# A nanobody against ribosomal protein bS6

The target is small ribosomal subunit protein bS6 from Thermaceae.

Target sequence: MPQYDLNVILSPNLDPAQIALEKDQIQAALERYKASVKHLDEWGSRRLAYPIEKDREGYFLMYTVEMEKEAANPLEKELLLRDNVRRVMIVRERQEAKVSKRSQAQRV

Starting nanobody, numbered sequentially along the chain: QVQLQESGGGLVQAGGSLRLSCKASGIILSGLMTTWYRQAPGKERELVALIIPEGYGNTVDSVKGRFTISRDNVQNTVYLEMNNLKPEDTAVYYCNAFNMRTGEDYWGQGTQVTVSS

Computed backbone of the complex, before any changes:
Amino acid sequence: MPQYDLNVILSPNLDPAQIALEKDQIQAALERYKASVKHLDEWGSRRLAYPIEKDREGYFLMYTVEMEKEAANPLEKELLLRDNVRRVMIVRERQEAKVSKRSQAQRV
Amino acid sequence: QVQLQESGGGLVQAGGSLRLSCKASGIILSGLMTTWYRQAPGKERELVALIIPEGYGNTVDSVKGRFTISRDNVQNTVYLEMNNLKPEDTAVYYCNAFNMRTGEDYWGQGTQVTVSS
């Protein structure tokens, strides 16, 4: 089963209980799409290279997951349902190529 | 030939309700992920709600408690029930069906929802 980097940026203004809730929701979504977490590197608050909606910071959760390639789009859609999830980036172990394809998918 | 046809849009006063339908032909929605998006003038298209083949449905937080997504497998139709509508819900609403096995997706033409204050 292929591995993916799942990078989630949460709102910067969350308290620890709200962060825990968002992490629980992410876990539920991962289970729904049969994704297994290999590793979570919780980076926490970081400055953004450019603002996302008026925020200059975000709370970073860096997952490594195993899942079928077809799960990536539905998983991304589900995670973005939540207001506190500001950005989701899913990259197969070759991050440069996936980032470019994401930009192309929004041309139309 | 695959078609998704949205219907049920229209003009409604704030606080009112509408039910949008996304009827499919040429594909079976019960095996697909169906998503509603909306696009207001001058804004980017945004996610509203989704339902997966297993029947789990959910919405974005901004419409939580007001909108409900459901699927009727006999009619091959996905619905978006919209209650307590607000002027900020004014948009063209689009239905998307996504095949999680193949990666293919299909789009409808959209239906206009206009909420007057």

All structures and binding outcomes here are computed predictions, and none has been measured.

## 1. Tyr56Phe

Tyr56Phe, in the binder's CDR2, is predicted to bind more weakly. The tyrosine lies against the target's helical residues Arg32 and Glu78, whereas the variant has no reliable docking position. Only the hydroxyl is removed, so a polar tip probably matters beside these charged residues.

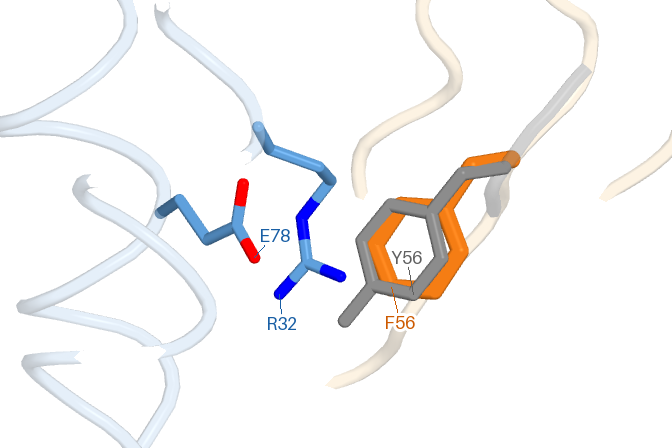
Tyr56Phe near Arg32 and Glu78, with the old side chain gray, the new one orange and target residues blue. Here and below, any dashes link polar atoms that lie close in one sampled model; the text goes by what most predictions agree on, which may be fewer bonds.

## 2. Met33Tyr, Tyr56Asp and Phe98Leu

Together, Met33Tyr, Tyr56Asp and Phe98Leu are predicted to bind worse, and the model cannot settle on a complex. Met33 in CDR1 originally meets the target's Pro74 and Lys77, and Phe98 in CDR3 covers its Asn73 and Pro74. Added bulk, lost rings or an acid near target Glu78 could each be responsible.

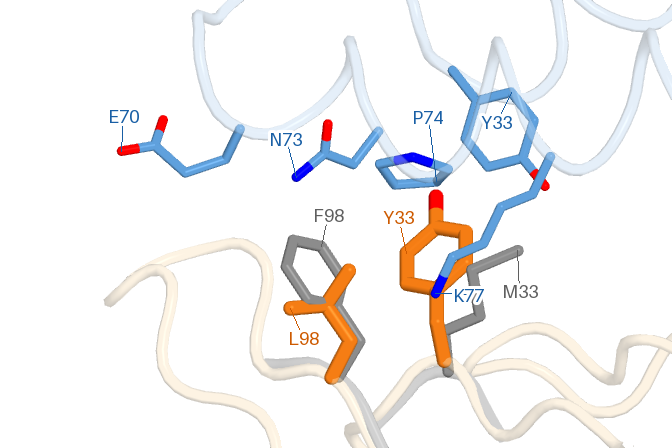
Met33Tyr and Phe98Leu overlaid on the earlier pose, near target Tyr33, Asn73, Pro74 and Lys77.

## 3. Tyr56Arg, Thr59Ser and Thr102Leu

Weaker binding is predicted for Tyr56Arg with Thr59Ser and Thr102Leu, and the placement becomes uncertain. Thr59 only grazes target Leu81 and Thr102 has no consistent contact, so suspicion falls on position 56, though it is not isolated. Arginine could pair with the target's Glu78, but it also brings positive charge toward Arg32.

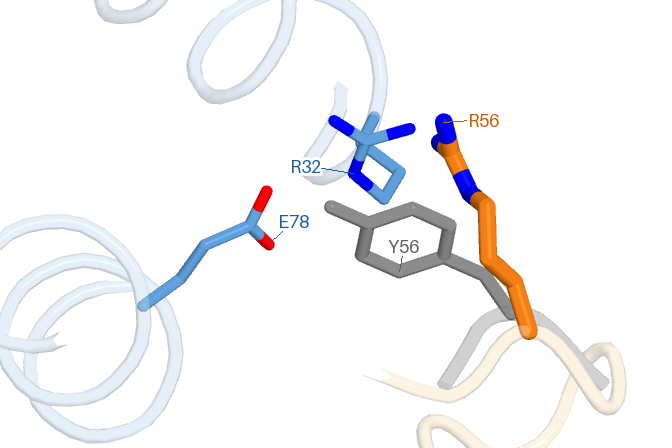
Tyr56Arg overlaid on the earlier pose, beside target Arg32 and Glu78.

## 4. Phe98Gly

The Phe98Gly variant is predicted to bind worse. Glycine removes the ring covering the target's Asn73 and Pro74, and no dependable pose remains. Aromatic rings pack well against proline, so this is probably a real loss of surface, perhaps compounded by a floppier CDR3.

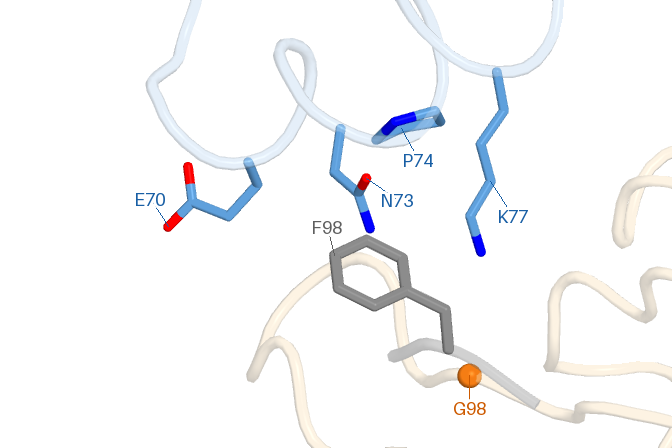
Phe98Gly near target Glu70, Asn73, Pro74 and Lys77.

## 5. Gly103Asn

With Gly103Asn in CDR3, predicted binding weakens. The glycine has no lasting contact with the target, yet the variant cannot be docked convincingly. Contacts do not explain this result.

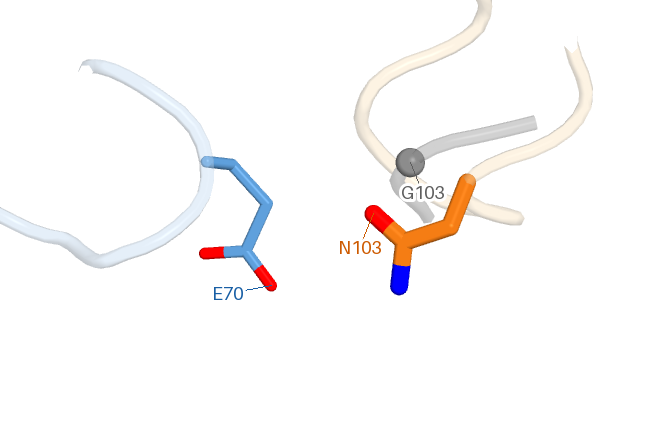
Gly103Asn overlaid on the earlier pose, with target Glu70.

## 6. Arg101Phe

Arg101Phe, also in CDR3, is predicted to bind more weakly and leaves the pose unresolved. The arginine only brushes the target's Glu70, but opposite charges attract even without close packing. Phenylalanine may forfeit that attraction while exposing a hydrophobic ring.

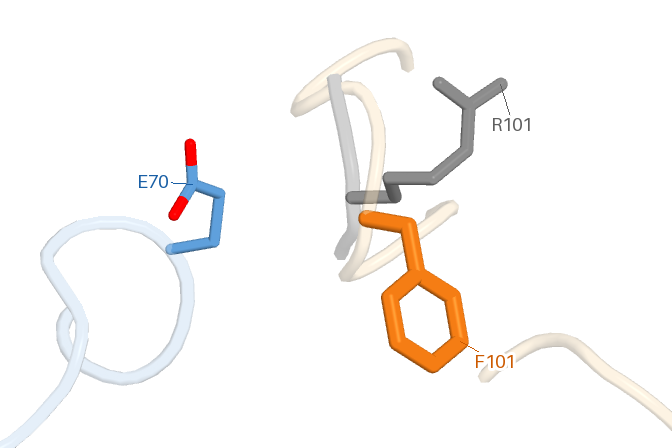
Arg101Phe beside target Glu70.

## 7. Gly103Arg

The prediction for Gly103Arg is worse binding, again without a trustworthy pose. Two different side chains have now fared poorly at a position with no contact to lose. Perhaps the loop needs a backbone shape that glycine adopts most easily.

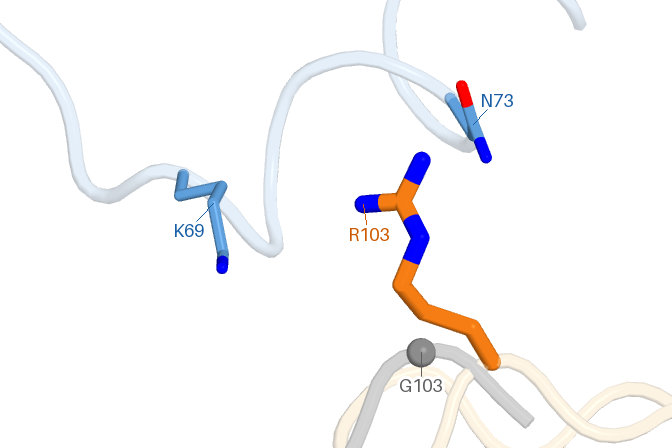
Gly103Arg with target Lys69 and Asn73.

## 8. Ile52Leu, Tyr56Leu and Phe98Ile

Combining Ile52Leu, Tyr56Leu and Phe98Ile gives weaker predicted binding and no well-defined complex. Ile52 in CDR2 originally rests against the target's Arg32 and Tyr33, and the other two edits replace contacting rings with aliphatic groups. The blame cannot be divided, but hydrophobicity alone seems insufficient here.

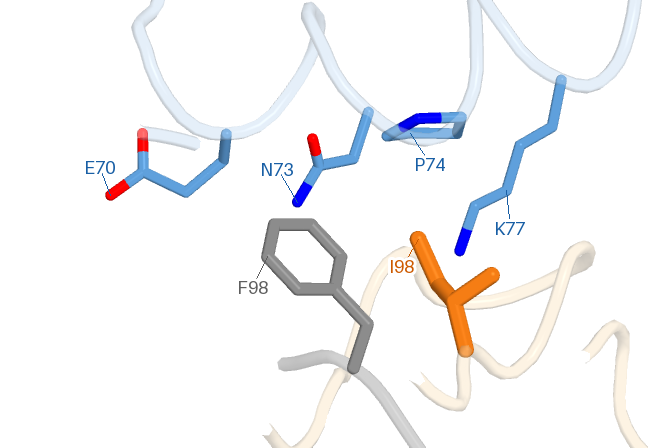
Phe98Ile near target Glu70, Asn73, Pro74 and Lys77.

## 9. Phe98Tyr

Phe98Tyr is predicted to bind more tightly and becomes the best design so far. The ring still covers the target's Asn73 and Pro74, while the binder's framework residue Leu47 loses contact with target Leu80. No new contact at position 98 explains the gain, though a hydroxyl plausibly suits the polar surroundings while preserving the aromatic packing.

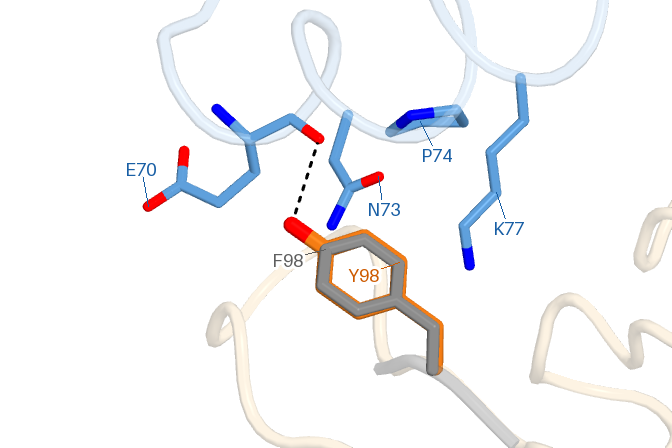
Phe98Tyr near target Glu70, Asn73, Pro74 and Lys77.

## 10. Leu50Tyr, Met100His and Thr102Asn

Added to the Tyr98 design, Leu50Tyr, Met100His and Thr102Asn are predicted to bind far worse, with no reliable pose. Leu50 in CDR2 sits against the target's Lys77, Glu78 and Leu81, and Met100 in CDR3 against its Tyr33 and Pro74. Crowding at position 50 and polarity at 100 are both plausible causes, while Thr102 has no regular contact to lose.

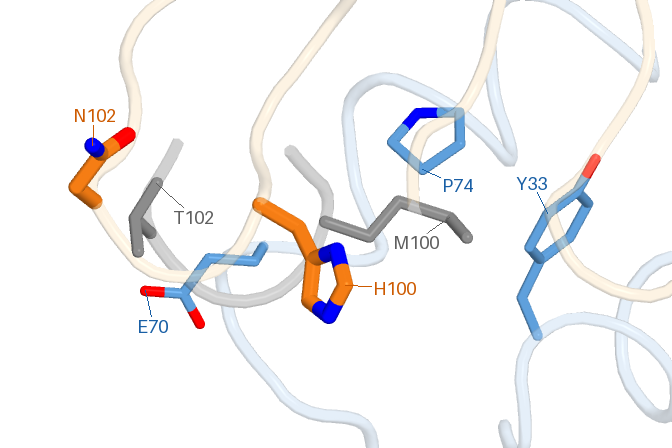
Met100His and Thr102Asn overlaid on the earlier pose, near target Tyr33, Glu70 and Pro74.

## 11. Tyr56Phe

Tyr56Phe, this time with Tyr98 present, is predicted to bind much more weakly. In the best design so far, Tyr56 both lies against the target's Arg32 and Glu78 and hydrogen-bonds to Glu78. Phenylalanine cannot make that bond and the docking becomes uncertain, which strengthens the case for the hydroxyl.

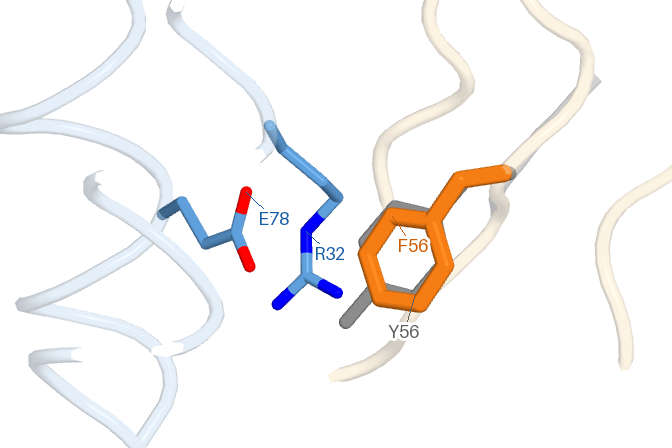
Tyr56Phe beside target Arg32 and Glu78.

## 12. Asn58Asp

Predicted binding is worse with Asn58Asp in CDR2. The asparagine touches target Leu81, whereas the aspartate variant finds no convincing position. Their shapes are nearly identical, so the likely cost is placing a charge against a hydrophobic side chain.

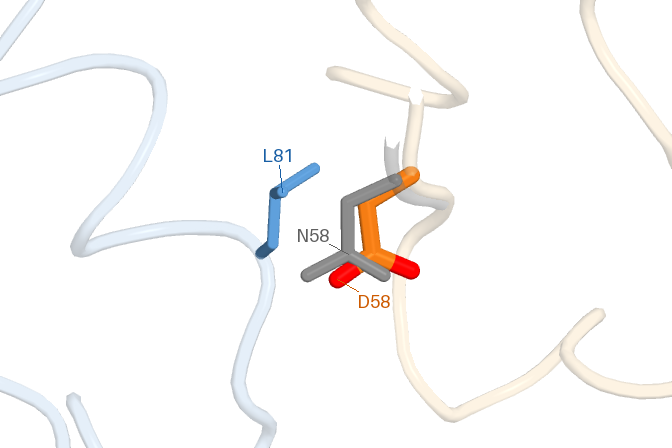
Asn58Asp beside target Leu81.

## 13. Met100His

On its own, Met100His is predicted to bind far more weakly and loses the defined pose. Flexible, nonpolar methionine can mould itself to the target's Tyr33 and Pro74, which a rigid, polar imidazole probably cannot. This edit could account for the loss in variant 10, although that does not clear the other two.

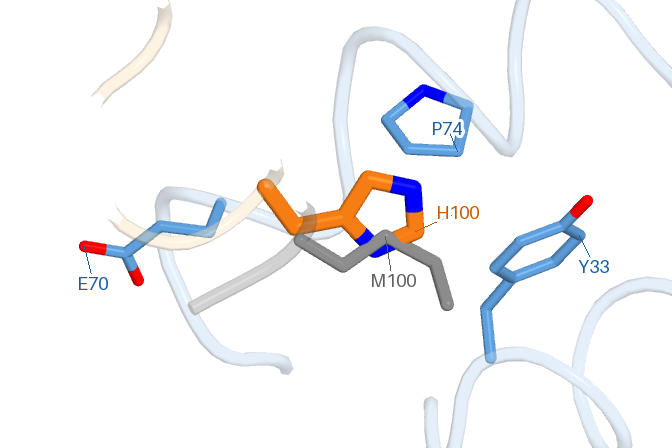
Met100His near target Tyr33, Glu70 and Pro74.

## 14. Asp105Glu

Asp105Glu in CDR3 is predicted to bind better and joins Tyr98 in the best design so far. Aspartate makes no steady contact, while glutamate just reaches the target's Asn73 and Lys77. The binder's Thr35 also gains a hydrogen bond to Lys77. The extra methylene probably brings the negative charge closer to that lysine.

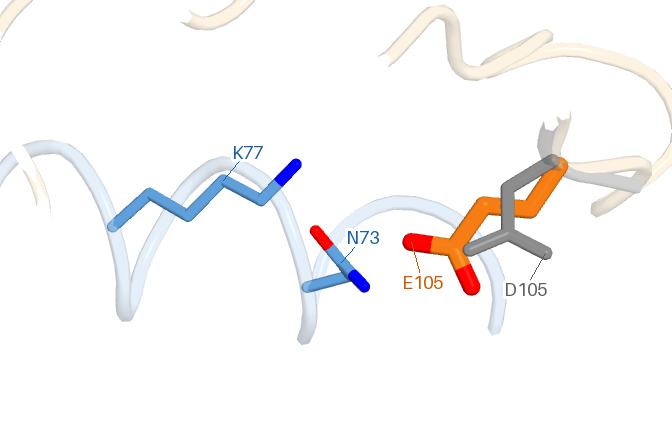
Asp105Glu near target Asn73 and Lys77.

## 15. Met33Val, Ile52Thr and Glu54Asp

Tighter binding is predicted for Met33Val, Ile52Thr and Glu54Asp together, and all three are carried forward. Binder position 33, which in the preceding design touches target Tyr33 and Pro74, keeps only Pro74. Thr52 keeps the target's Tyr33 but gives up Arg32, and position 54 has no consistent contact before or after.

Elsewhere, the binder's Tyr98 gains contact with target Glu70 and Met100 with target Ala71, while Leu50 loses target Glu78. Smaller side chains may let CDR3 settle closer, but no single edit can take the credit.

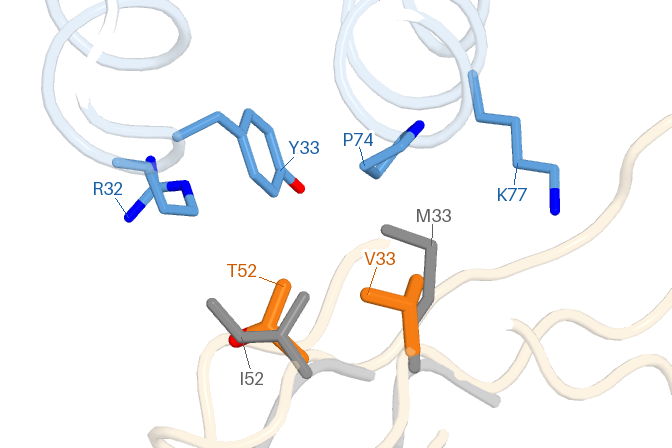
Met33Val and Ile52Thr near target Arg32, Tyr33, Pro74 and Lys77.

## 16. Tyr56Thr

Tyr56Thr is predicted to bind far worse. Threonine only skims the target's Arg32 and loses both the packing and the hydrogen bond with Glu78. The binder's Thr52 picks up Arg32, but Thr35 loses its bond to target Lys77. A hydroxyl apparently needs the reach and surface of the tyrosine ring to be useful here.

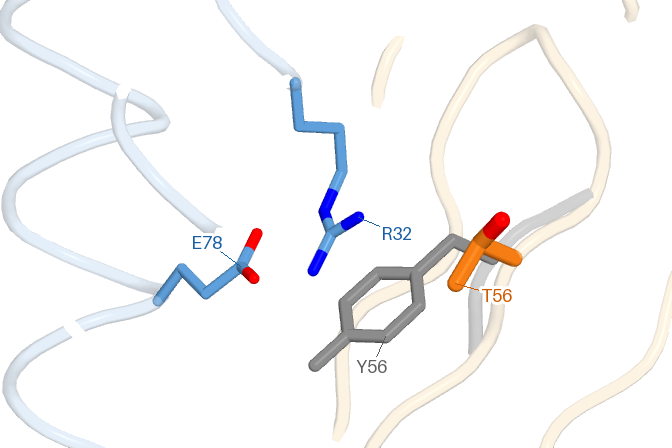
Tyr56Thr beside target Arg32 and Glu78.

## The resulting design

The best design overall is variant 15, carrying Met33Val, Ile52Thr, Glu54Asp, Phe98Tyr and Asp105Glu. It is predicted to bind far more tightly than the starting nanobody, with a confidently modelled interface.

Final sequence: QVQLQESGGGLVQAGGSLRLSCKASGIILSGLVTTWYRQAPGKERELVALITPDGYGNTVDSVKGRFTISRDNVQNTVYLEMNNLKPEDTAVYYCNAYNMRTGEEYWGQGTQVTVSS

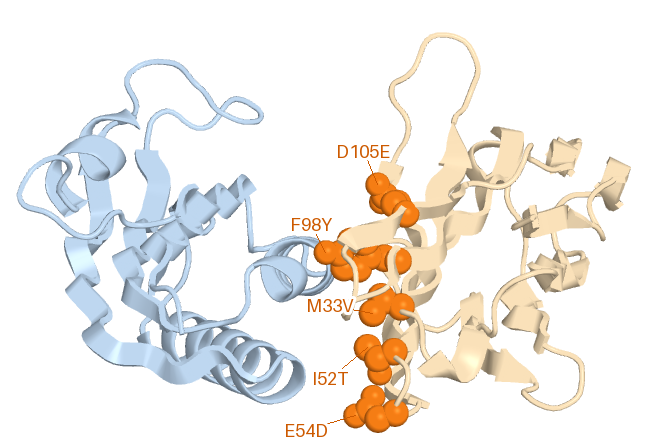
The final complex, with the target pale blue, the binder pale orange and side chains that differ from the start as orange spheres.

## What this target wants from a binder

The predictions favor tyrosine at binder positions 56 and 98. Tyr56 spans the target's Arg32 and Glu78 and hydrogen-bonds to Glu78. Tyr98 covers target Glu70, Asn73 and Pro74, and in the final model hydrogen-bonds to the Glu70 backbone. Flexible, nonpolar Met100 is favored against target Tyr33, Ala71 and Pro74, with the compact Val33 and Thr52 nearby, though these two are supported only as part of a group.

The target's Lys77 is best served by polar and acidic partners: in the final model, Thr35 and Asn96 hydrogen-bond to it and Glu105 forms a salt bridge. Binder Leu47 and Leu50 also lie against it, while Leu47, Asn58 and Val60 meet target Leu81. The binder's Asp61 hydrogen-bonds to the backbone of target Leu81 and Asp83, despite sitting near Asp83's like charge; it was never varied.

The predictions argue against replacing Tyr56, removing the ring at 98, or introducing histidine at 100, aspartate at 58 or phenylalanine at 101. They also favor keeping Gly103, even though it makes no steady contact with the target.